Our target is a putative hydrolase of the HAD superfamily from Desulfobotulus.

Target sequence: MNTVRMPELVLLDFGGVIAEEGFKAAMVDLALEQDKDPESLKRMAFDLVYATGFTTGKIRDKDFWQALREQSGIVGSDEALTAFVHARFVVRPSMLYLSARLRLKGIRTAILSDQTHWLEELDARDGFFPCFDRVFNSYYAGITKKDTDFFLQVLDAMDTTPEKTLFVDDHRPHVERALSLGMDAIWYQEEEAFREEVQKRFPFVLF

Starting minibinder, 80 residues: MSERERRREEYEEFLERLKKDIKELYKEELEKLKESGDGDAEKALEAFREKLEIIREFKESLKAILDGGYTSRRYRFFFR

The predicted pose of the binder on its target:
Amino acid sequence: MNTVRMPELVLLDFGGVIAEEGFKAAMVDLALEQDKDPESLKRMAFDLVYATGFTTGKIRDKDFWQALREQSGIVGSDEALTAFVHARFVVRPSMLYLSARLRLKGIRTAILSDQTHWLEELDARDGFFPCFDRVFNSYYAGITKKDTDFFLQVLDAMDTTPEKTLFVDDHRPHVERALSLGMDAIWYQEEEAFREEVQKRFPFVLF
Amino acid sequence: MSERERRREEYEEFLERLKKDIKELYKEELEKLKESGDGDAEKALEAFREKLEIIREFKESLKAILDGGYTSRRYRFFFR
């Protein structure tokens, strides 16, 4: 007979986990619309969001867009470009269901995301924050998942340990960092495989 | 099928599953009260009310997502 050991906490990334990954997807589509190389723009924009400190609260979206326009030659108002990105962050109902089901069993859930002030704006649109016990946004924390200290700060804030925590992220380097700290982790690559990993750990969750 | 239609079907399926889940949890809490014989029924009821709030939050979030909007009431829990 197998016994399932339940974590105390499940940490979920936003883009690519709770929602479709909208930032990179937007850069690909924007590049196609403006005759730029999709891979080049995607890589440049992703690197720039970290390099400018947009993910740690050092700038706002207008400064990010100014830098990206200057480096890439894309055109568009801040408003139009932000709307283009936001439209591609589509919250997944199954992920809100997962959080609700875990919380009903006494497992706490939290968002842990390298994000910008856009996360709160997307919540204003879609109202998903209440489905989780806590939200950890790198923008307001001043630290990202590139630093293992962010994970340790989150665990301390949640009064738990890595061995009692499951981390879910679509970015493999973040998954590897969580694993190195002794957390369980799932690398979210696609929905079917993710649902199988969830059901192994939480047989009571039925998608 | 359009993406909006697919999301609506998914919403309805998860809502029905959640209704069944809460029904089972309610039965489980009632059995615990009967079996334990403890006198702290008020504590058990409060725990159950907290579970109902989780369901309400889920329902309201899904409605907002399907409607393409939000309600300001959800902001009161932003920093829990």
């Amino acid at each position: 007979m197998n016994t399932v050991r339940m974590p105390e906490l499940v940490l979920l990334d936003f883009g690519g986990v709770i929602a479709e990954e909208g930032f990179k997807a937007a850069m690909v589509d924007l590049a196609l619309e403006q005759d730029k190389d999709p891979e080049s723009l995607k890589r440049m924009a992703f690197d720039l969001v970290y390099a400018t400190g947009f993910t740690t609260g050092k700038i706002r979206d207008k400064d990010f867009w100014q830098a990206l326009r200057e480096q890439s030659g894309i055109v568009g108002s801040d408003e139009a470009l932000t709307a283009f990105v936001h439209a591609r962050f589509v919250v997944r109902p199954s992920m809100l269901y997962l959080s609700a089901r875990l919380r009903l069993k006494g497992i706490r859930t939290a968002i842990l995301s390298d994000q910008t002030h856009w996360l709160e704006e997307l919540d204003a649109r879609d109202g998903f924050f209440p489905c989780f016990d806590r939200v950890f946004n790198s923008y307001y924390a001043g630290i990202t998942k590139k630093d293992t200290d962010f994970f340790l700060q989150v665990l301390d804030a949640m009064d738990t340990t890595p061995e009692k925590t499951l981390f879910v992220d679509d970015h493999r380097p973040h998954v590897e960092r969580a694993l190195s700290l002794g957390m369980d982790a799932i690398w979210y690559q696609e929905e079917e495989a993710f649902r199988e990993e969830v059901q192994k750990r939480f047989p009571f969750v039925l998608f | 099928m359009s993406e909006r239609e697919r999301r609506r079907e998914e919403y309805e399926e998860f809502l029905e599953r959640l209704k069944k889940d809460i029904k089972e949890l309610y039965k489980e809490e009632l059995e615990k009260l009967k079996e334990s014989g403890d006198g702290d029924a008020e504590k058990a009821l409060e725990a159950f009310r907290e579970k109902l709030e989780i369901i309400r939050e889920f329902k309201e979030s899904l409605k907002a997502i399907l409607d393409g909007g939000y309600t300001s009431r959800r902001y009161r829990f932003f920093f829990r």

Nothing here is measured; every structure and every outcome is a prediction.

The first trial is Y75L, in the binder's third helix, where Tyr75 only grazes the target's Asp123. According to the prediction, the variant binds about as well as the starting design, which remains the current lead. The binder shifts, with Leu75 resting against the target's Ala83 and Ala87 and binder Arg73 reaching target Val90, but these contacts bring no evident benefit.

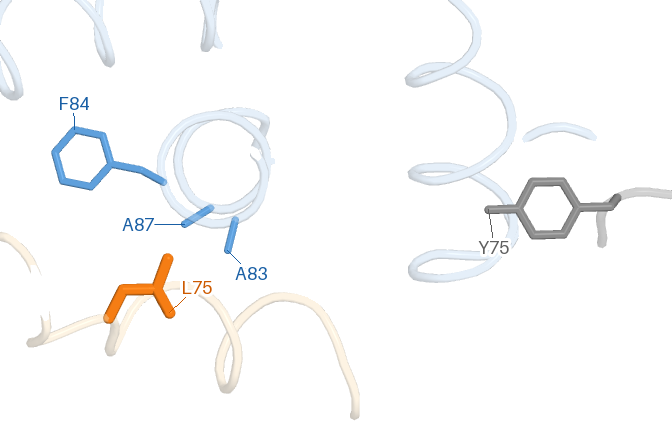
Y75L near target Ala83, Phe84 and Ala87, with the old binder overlaid on the new pose, the old side chain gray, the new one orange and target residues blue. These views use one predicted model apiece and draw its polar contacts as dashes; a bond that most other predictions lack is treated as absent in the text.

Next is D21M, in the first helix. Asp21 hydrogen-bonds to the target's Tyr97 and forms a salt bridge with its Arg101. Following D21M, the modelled complex is more stable, and this variant becomes the current lead. Met21 lies against target Tyr97, Arg101 and Leu104, while binder Glu24 takes over the salt bridge. In the shifted pose, binder Arg17 loses its hydrogen bonds to the target's backbone, and binder Leu18 leaves Tyr97. Methionine probably suits the nonpolar surface here, with a neighbor still answering the charge.

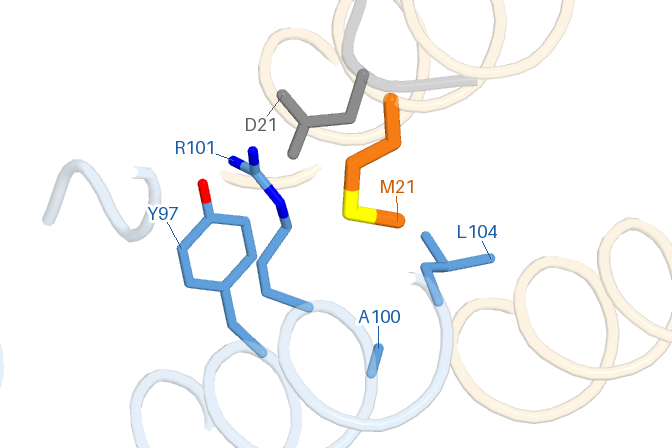
D21M with target Tyr97, Ala100, Arg101 and Leu104.

K51F/F58L takes us to the second helix, where Lys51 touches target Leu104 and Phe58 sits against target Leu96, Tyr97 and Ala100. Introducing the pair sharply lowers predicted affinity relative to the current lead. Phe51 still meets Leu104, while Leu58 loses Tyr97 and picks up target Cys131. The binder moves, shedding first-helix contacts too. Leucine may be too small to replace the ring, although either substitution could be responsible.

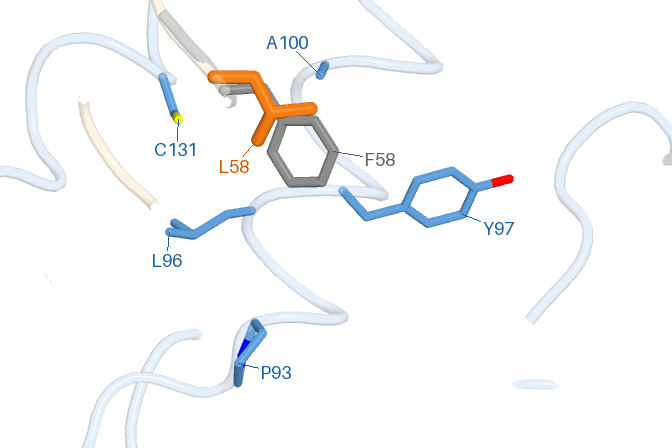
F58L with target Pro93, Leu96, Tyr97, Ala100 and Cys131.

R73Q changes a third-helix arginine that has no lasting target contact in the current lead. Modeling suggests that the binder roughly retains its affinity, and the substitution is not kept. Gln73 finds no steady partner either, which probably explains why the charge matters so little.

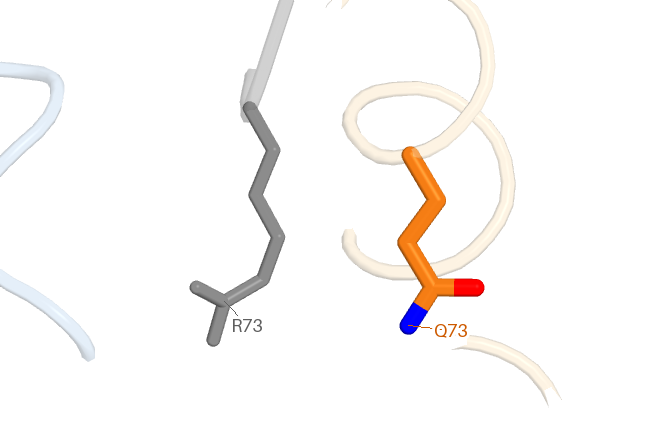
R73Q, with the old binder overlaid on the new pose and no target residue near enough to draw.

Now take R7Y, early in the first helix, where Arg7 just brushes target Val90. Our model estimates that R7Y diminishes binding, so the current lead stays. Yet Tyr7 hydrogen-bonds to the target's Glu20 and lies against its Val90, Arg92 and Pro93. The pose shifts, bringing binder Glu10 near the like-charged target Glu191 but also into a salt bridge with target Arg195. These contacts do not readily explain the loss.

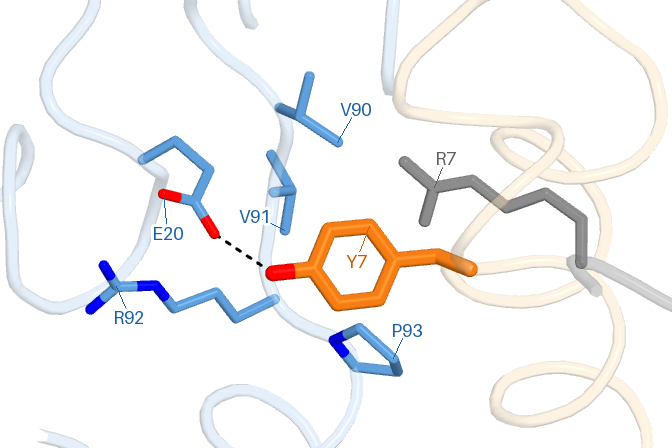
R7Y with target Glu20, Val90, Val91, Arg92 and Pro93.

E10Q/K51A alters both main helices: Glu10 rests on target Pro93, and Lys51 on target Leu104. Against the current lead, the pair is predicted to make a much poorer binder, and it is dropped. The variant cannot be placed reliably on the target. Alanine may give up packing supplied by lysine's long carbon chain, but we cannot separate that from the loss of charge at position 10.

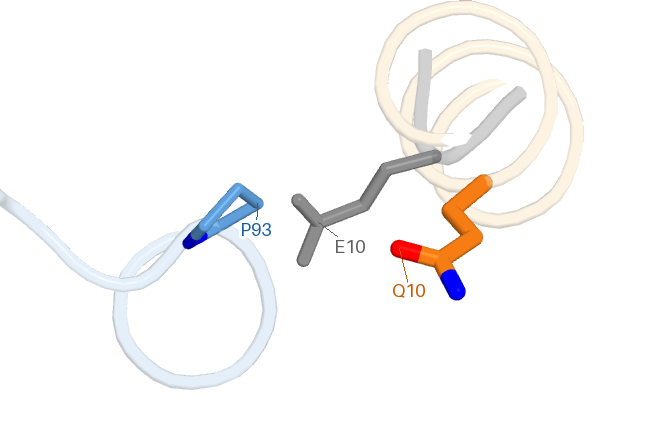
E10Q beside target Pro93, with the variant overlaid on the earlier design's pose.

In E10P/R17A, both substitutions fall in the first helix, where Glu10 touches target Pro93 and Arg17 touches target Tyr97. According to the prediction, the variant binds much like the current lead, which stays. Pro10 makes no persistent contact, while Ala17 still reaches Tyr97. The pose shifts, and binder Phe14 comes away from target Pro93, Ser94 and Tyr97. Apparently neither original side chain is essential.

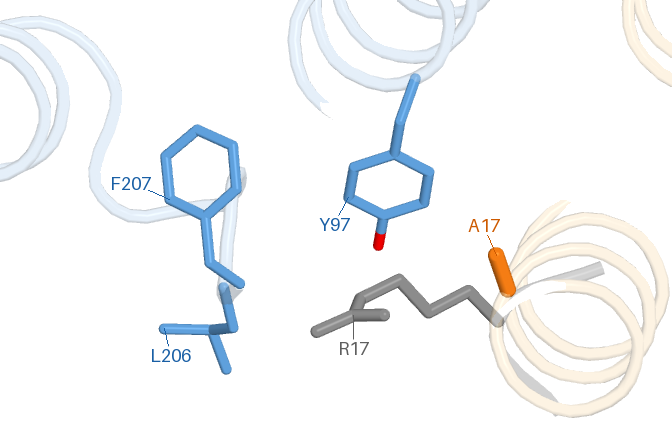
R17A with target Tyr97, Leu206 and Phe207.

L62R replaces a second-helix leucine that sits against target Pro93. Following L62R, the complex is predicted to be far less stable, so Leu62 stays. No dependable pose emerges. The likely difficulty is that a long, charged side chain is costly to bury against the nonpolar proline ring.

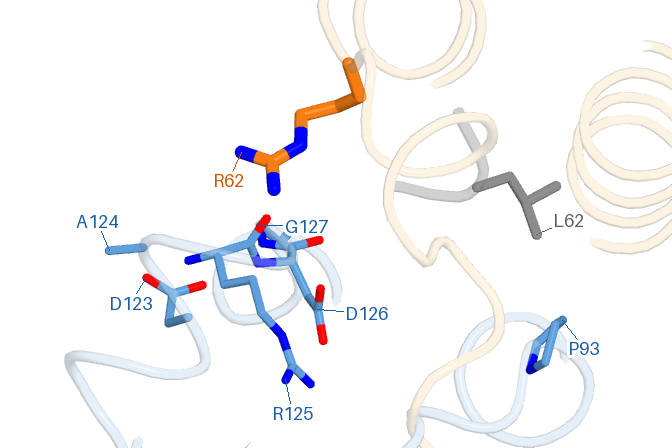
L62R near target Pro93 and Asp123 through Gly127, with the variant overlaid on the earlier design's pose.

Y75H/R76W returns to the third helix, where neither Tyr75 nor Arg76 steadily touches the target. Introducing the pair keeps computed affinity about level, and the current lead is unchanged. Although the pose shifts, neither His75 nor Trp76 settles on the target. Even a large aromatic ring presumably adds little without a surface to cover.

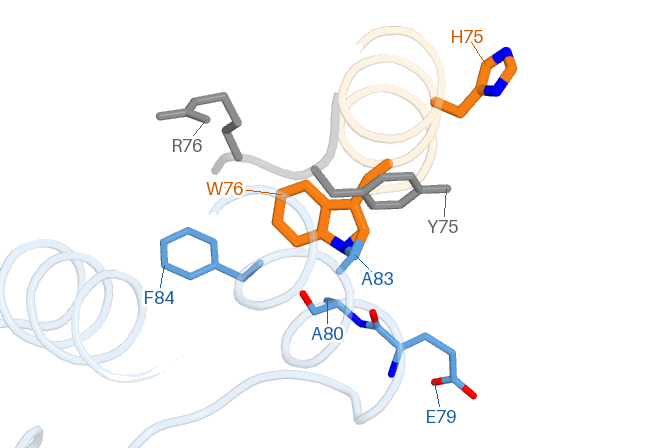
Y75H/R76W near target Glu79, Ala80, Ala83 and Phe84, with the old binder overlaid on the new pose.

With R17F, we change only the arginine lying against target Tyr97. Modeling suggests that the binder loses affinity, so Arg17 stays. Phe17 still meets Tyr97, but the binder shifts: its Glu10 leaves target Pro93, and its Phe14 leaves target Ser94 and Tyr97. Those contacts also vanish in E10P/R17A without a penalty, so they are an incomplete explanation. Perhaps a rigid ring fits here less easily than a small or flexible side chain.

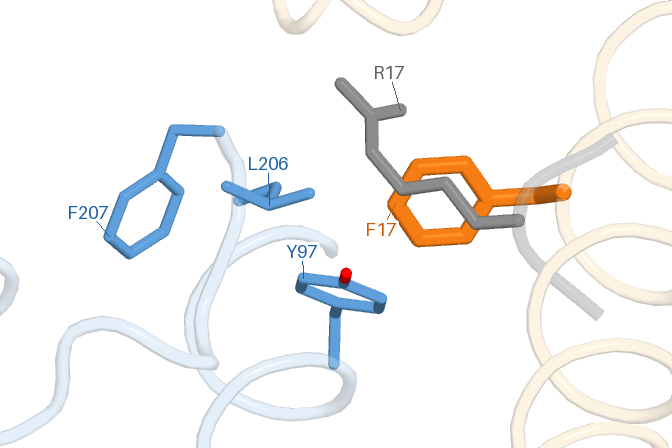
R17F with target Tyr97, Leu206 and Phe207.

The next trial is E24A/F58Q. Glu24 forms the salt bridge with target Arg101, and Phe58 covers target Leu96, Tyr97 and Ala100. Our model estimates that the pair greatly diminishes binding, and the current lead stands. There is no trustworthy pose to inspect. Alanine cannot form the salt bridge, and polar glutamine probably suits the nonpolar patch poorly; either or both could matter.

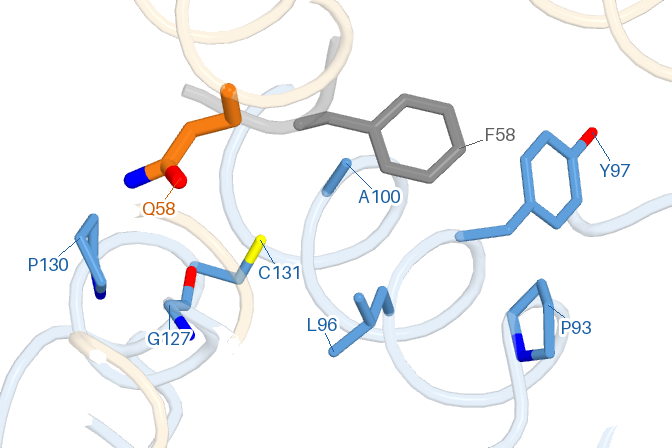
F58Q near target Leu96, Tyr97, Ala100 and their neighbors, with the variant overlaid on the earlier design's pose.

E57D/L66N lies in the second helix. Glu57 forms a salt bridge with target Arg103 and touches target Pro130, while Leu66 has no regular contact. Against the current lead, the pair is predicted to make a better binder, and both substitutions are carried forward. Asp57 keeps Pro130 but loses the salt bridge, and Asn66 has no steady partner. The pose adjusts so that binder Arg7 meets target Val90 and binder Arg17 hydrogen-bonds to the backbone of target Phe207, though binder Glu10 approaches the like-charged target Glu191. This reseating may explain the gain, but neither substitution can take the credit alone.

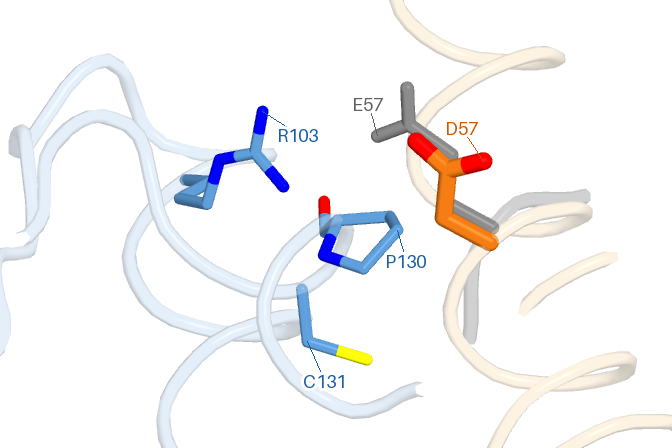
E57D with target Arg103, Pro130 and Cys131.

Consider E13R/F14L, in the first helix. Glu13 has no lasting contact, whereas Phe14 lies across target Pro93, Ser94 and Tyr97. According to the prediction, the variant binds about as well as the current lead, and it is not adopted. Arg13 finds no steady partner, and Leu14 keeps Pro93 and Tyr97. Binder Arg7 leaves target Val90, and binder Leu62 and Ile65 leave Pro93. A smaller hydrophobic residue seems adequate at position 14, at least in this pairing.

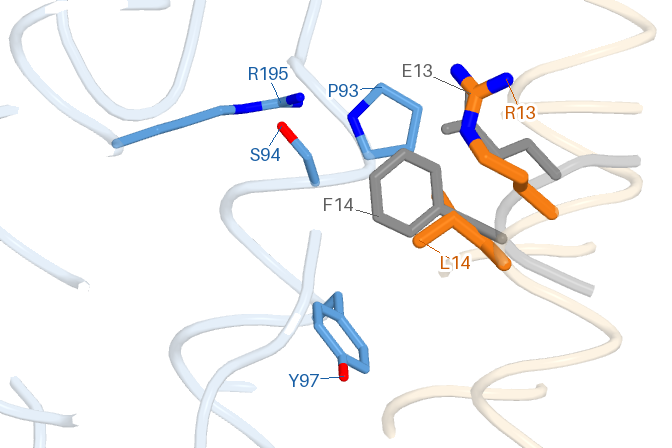
E13R/F14L with target Pro93, Ser94, Tyr97 and Arg195.

A64K/I65T sits late in the second helix. Ala64 skims target Asp126, and Ile65 nestles against target Val91, Pro93 and Asp126. Following these substitutions, the computed complex is far less stable, so the current lead stays. The binder's placement becomes uncertain. Lysine could crowd the interface, or the smaller, more polar threonine could weaken the packing.

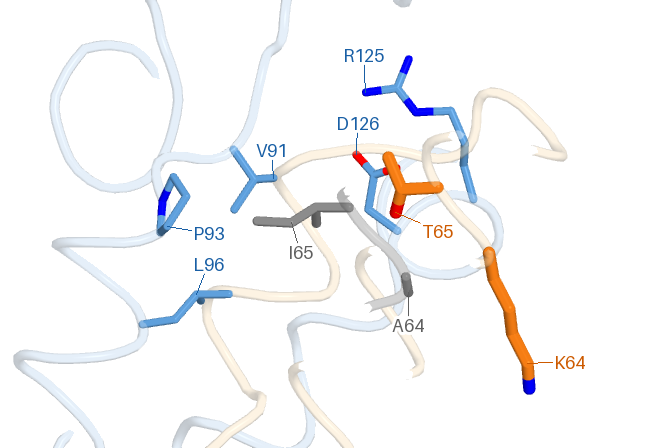
A64K/I65T near target Val91, Pro93, Leu96, Arg125 and Asp126, with the variant overlaid on the earlier design's pose.

F14L/I65T combines two substitutions we have met, at residues that both touch target Pro93. Introducing them greatly lowers predicted affinity, and neither is kept. Again the pose is unresolved. Because F14L is tolerated alongside E13R and both I65T variants fare badly, suspicion falls on threonine. It is never tested alone, however, and trimming both side chains may compound the damage.

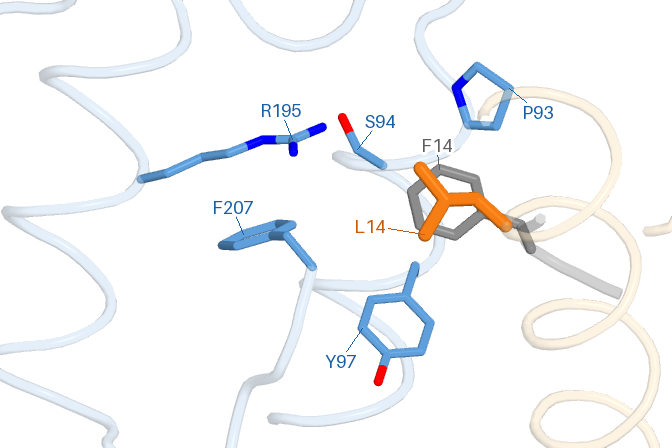
F14L with target Pro93, Ser94, Tyr97, Arg195 and Phe207.

M21D puts aspartate back where Met21 now lies against target Tyr97 and Arg101. Modeling suggests that the binder loses a great deal of affinity, so Met21 stays. Asp21 forms a salt bridge with Arg101 but does not reach Tyr97, and binder Glu24 loses its own bridge. As the pose shifts, binder Tyr11 and Leu18 gain contacts, while binder Ile55 leaves target Leu104 and binder Phe58 leaves target Ala100. Together with D21M, this suggests that position 21 is better used for packing, with Glu24 supplying the charge.

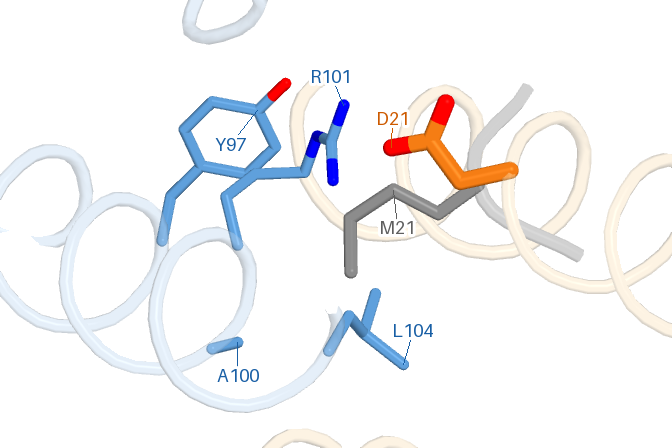
M21D with target Tyr97, Ala100, Arg101 and Leu104.

In R17L/A41M, the original Arg17 touches target Tyr97 and Phe207 and hydrogen-bonds to the latter's backbone, while Ala41, in the second helix, has no stable contact. Our model estimates that the pair leaves binding about unchanged, and the current lead stays. Leu17 keeps only Tyr97, and Met41 gains no steady partner. Binder Met21 now reaches target Ala100, and binder Ser61 hydrogen-bonds to the backbone of target Asp126, which may offset the lost contacts.

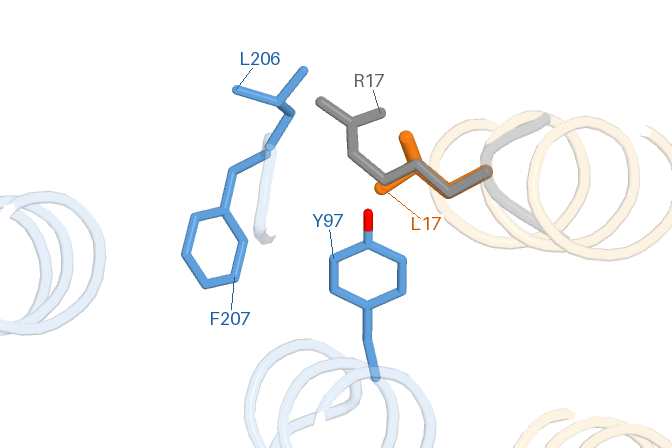
R17L with target Tyr97, Leu206 and Phe207.

The best design overall therefore carries D21M/E57D/L66N. It is predicted to bind far better than the starting design, and its interface is modelled with confidence.

Final sequence: MSERERRREEYEEFLERLKKMIKELYKEELEKLKESGDGDAEKALEAFREKLEIIRDFKESLKAINDGGYTSRRYRFFFR

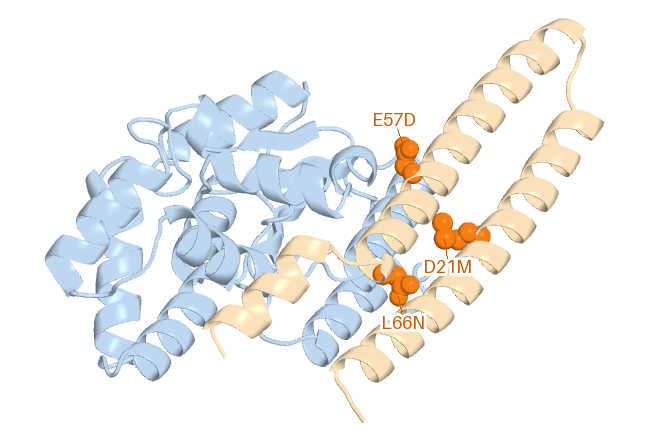
The whole final complex, with the target pale blue, the binder pale orange and the side chains changed by D21M/E57D/L66N as orange spheres.

So what does this target want? The predictions favor nonpolar packing from the binder's first two helices along the target helix that runs through Pro93, Tyr97 and Leu104. On the binder, the clearest preferences are methionine over aspartate at 21, with Glu24 nearby to pair with target Arg101, and leucine over arginine at 62. Paired substitutions suggest, less directly, keeping the binder's aromatic Phe58, hydrophobic Ile65 and long Lys51. Its Asp57 and Asn66 are favored as a pair. Binder Ile54, Ile55 and Ser61 also meet the target but remain untested.

The predictions leave more freedom at binder position 14, where leucine can serve with Ile65 intact, and at 17, where alanine and leucine are tolerated in the pairs tried. The third-helix substitutions make little difference. They favor avoiding tyrosine at 7, phenylalanine at 17, and charged or polar replacements within the hydrophobic patch, even when the new side chain offers a hydrogen bond or a salt bridge.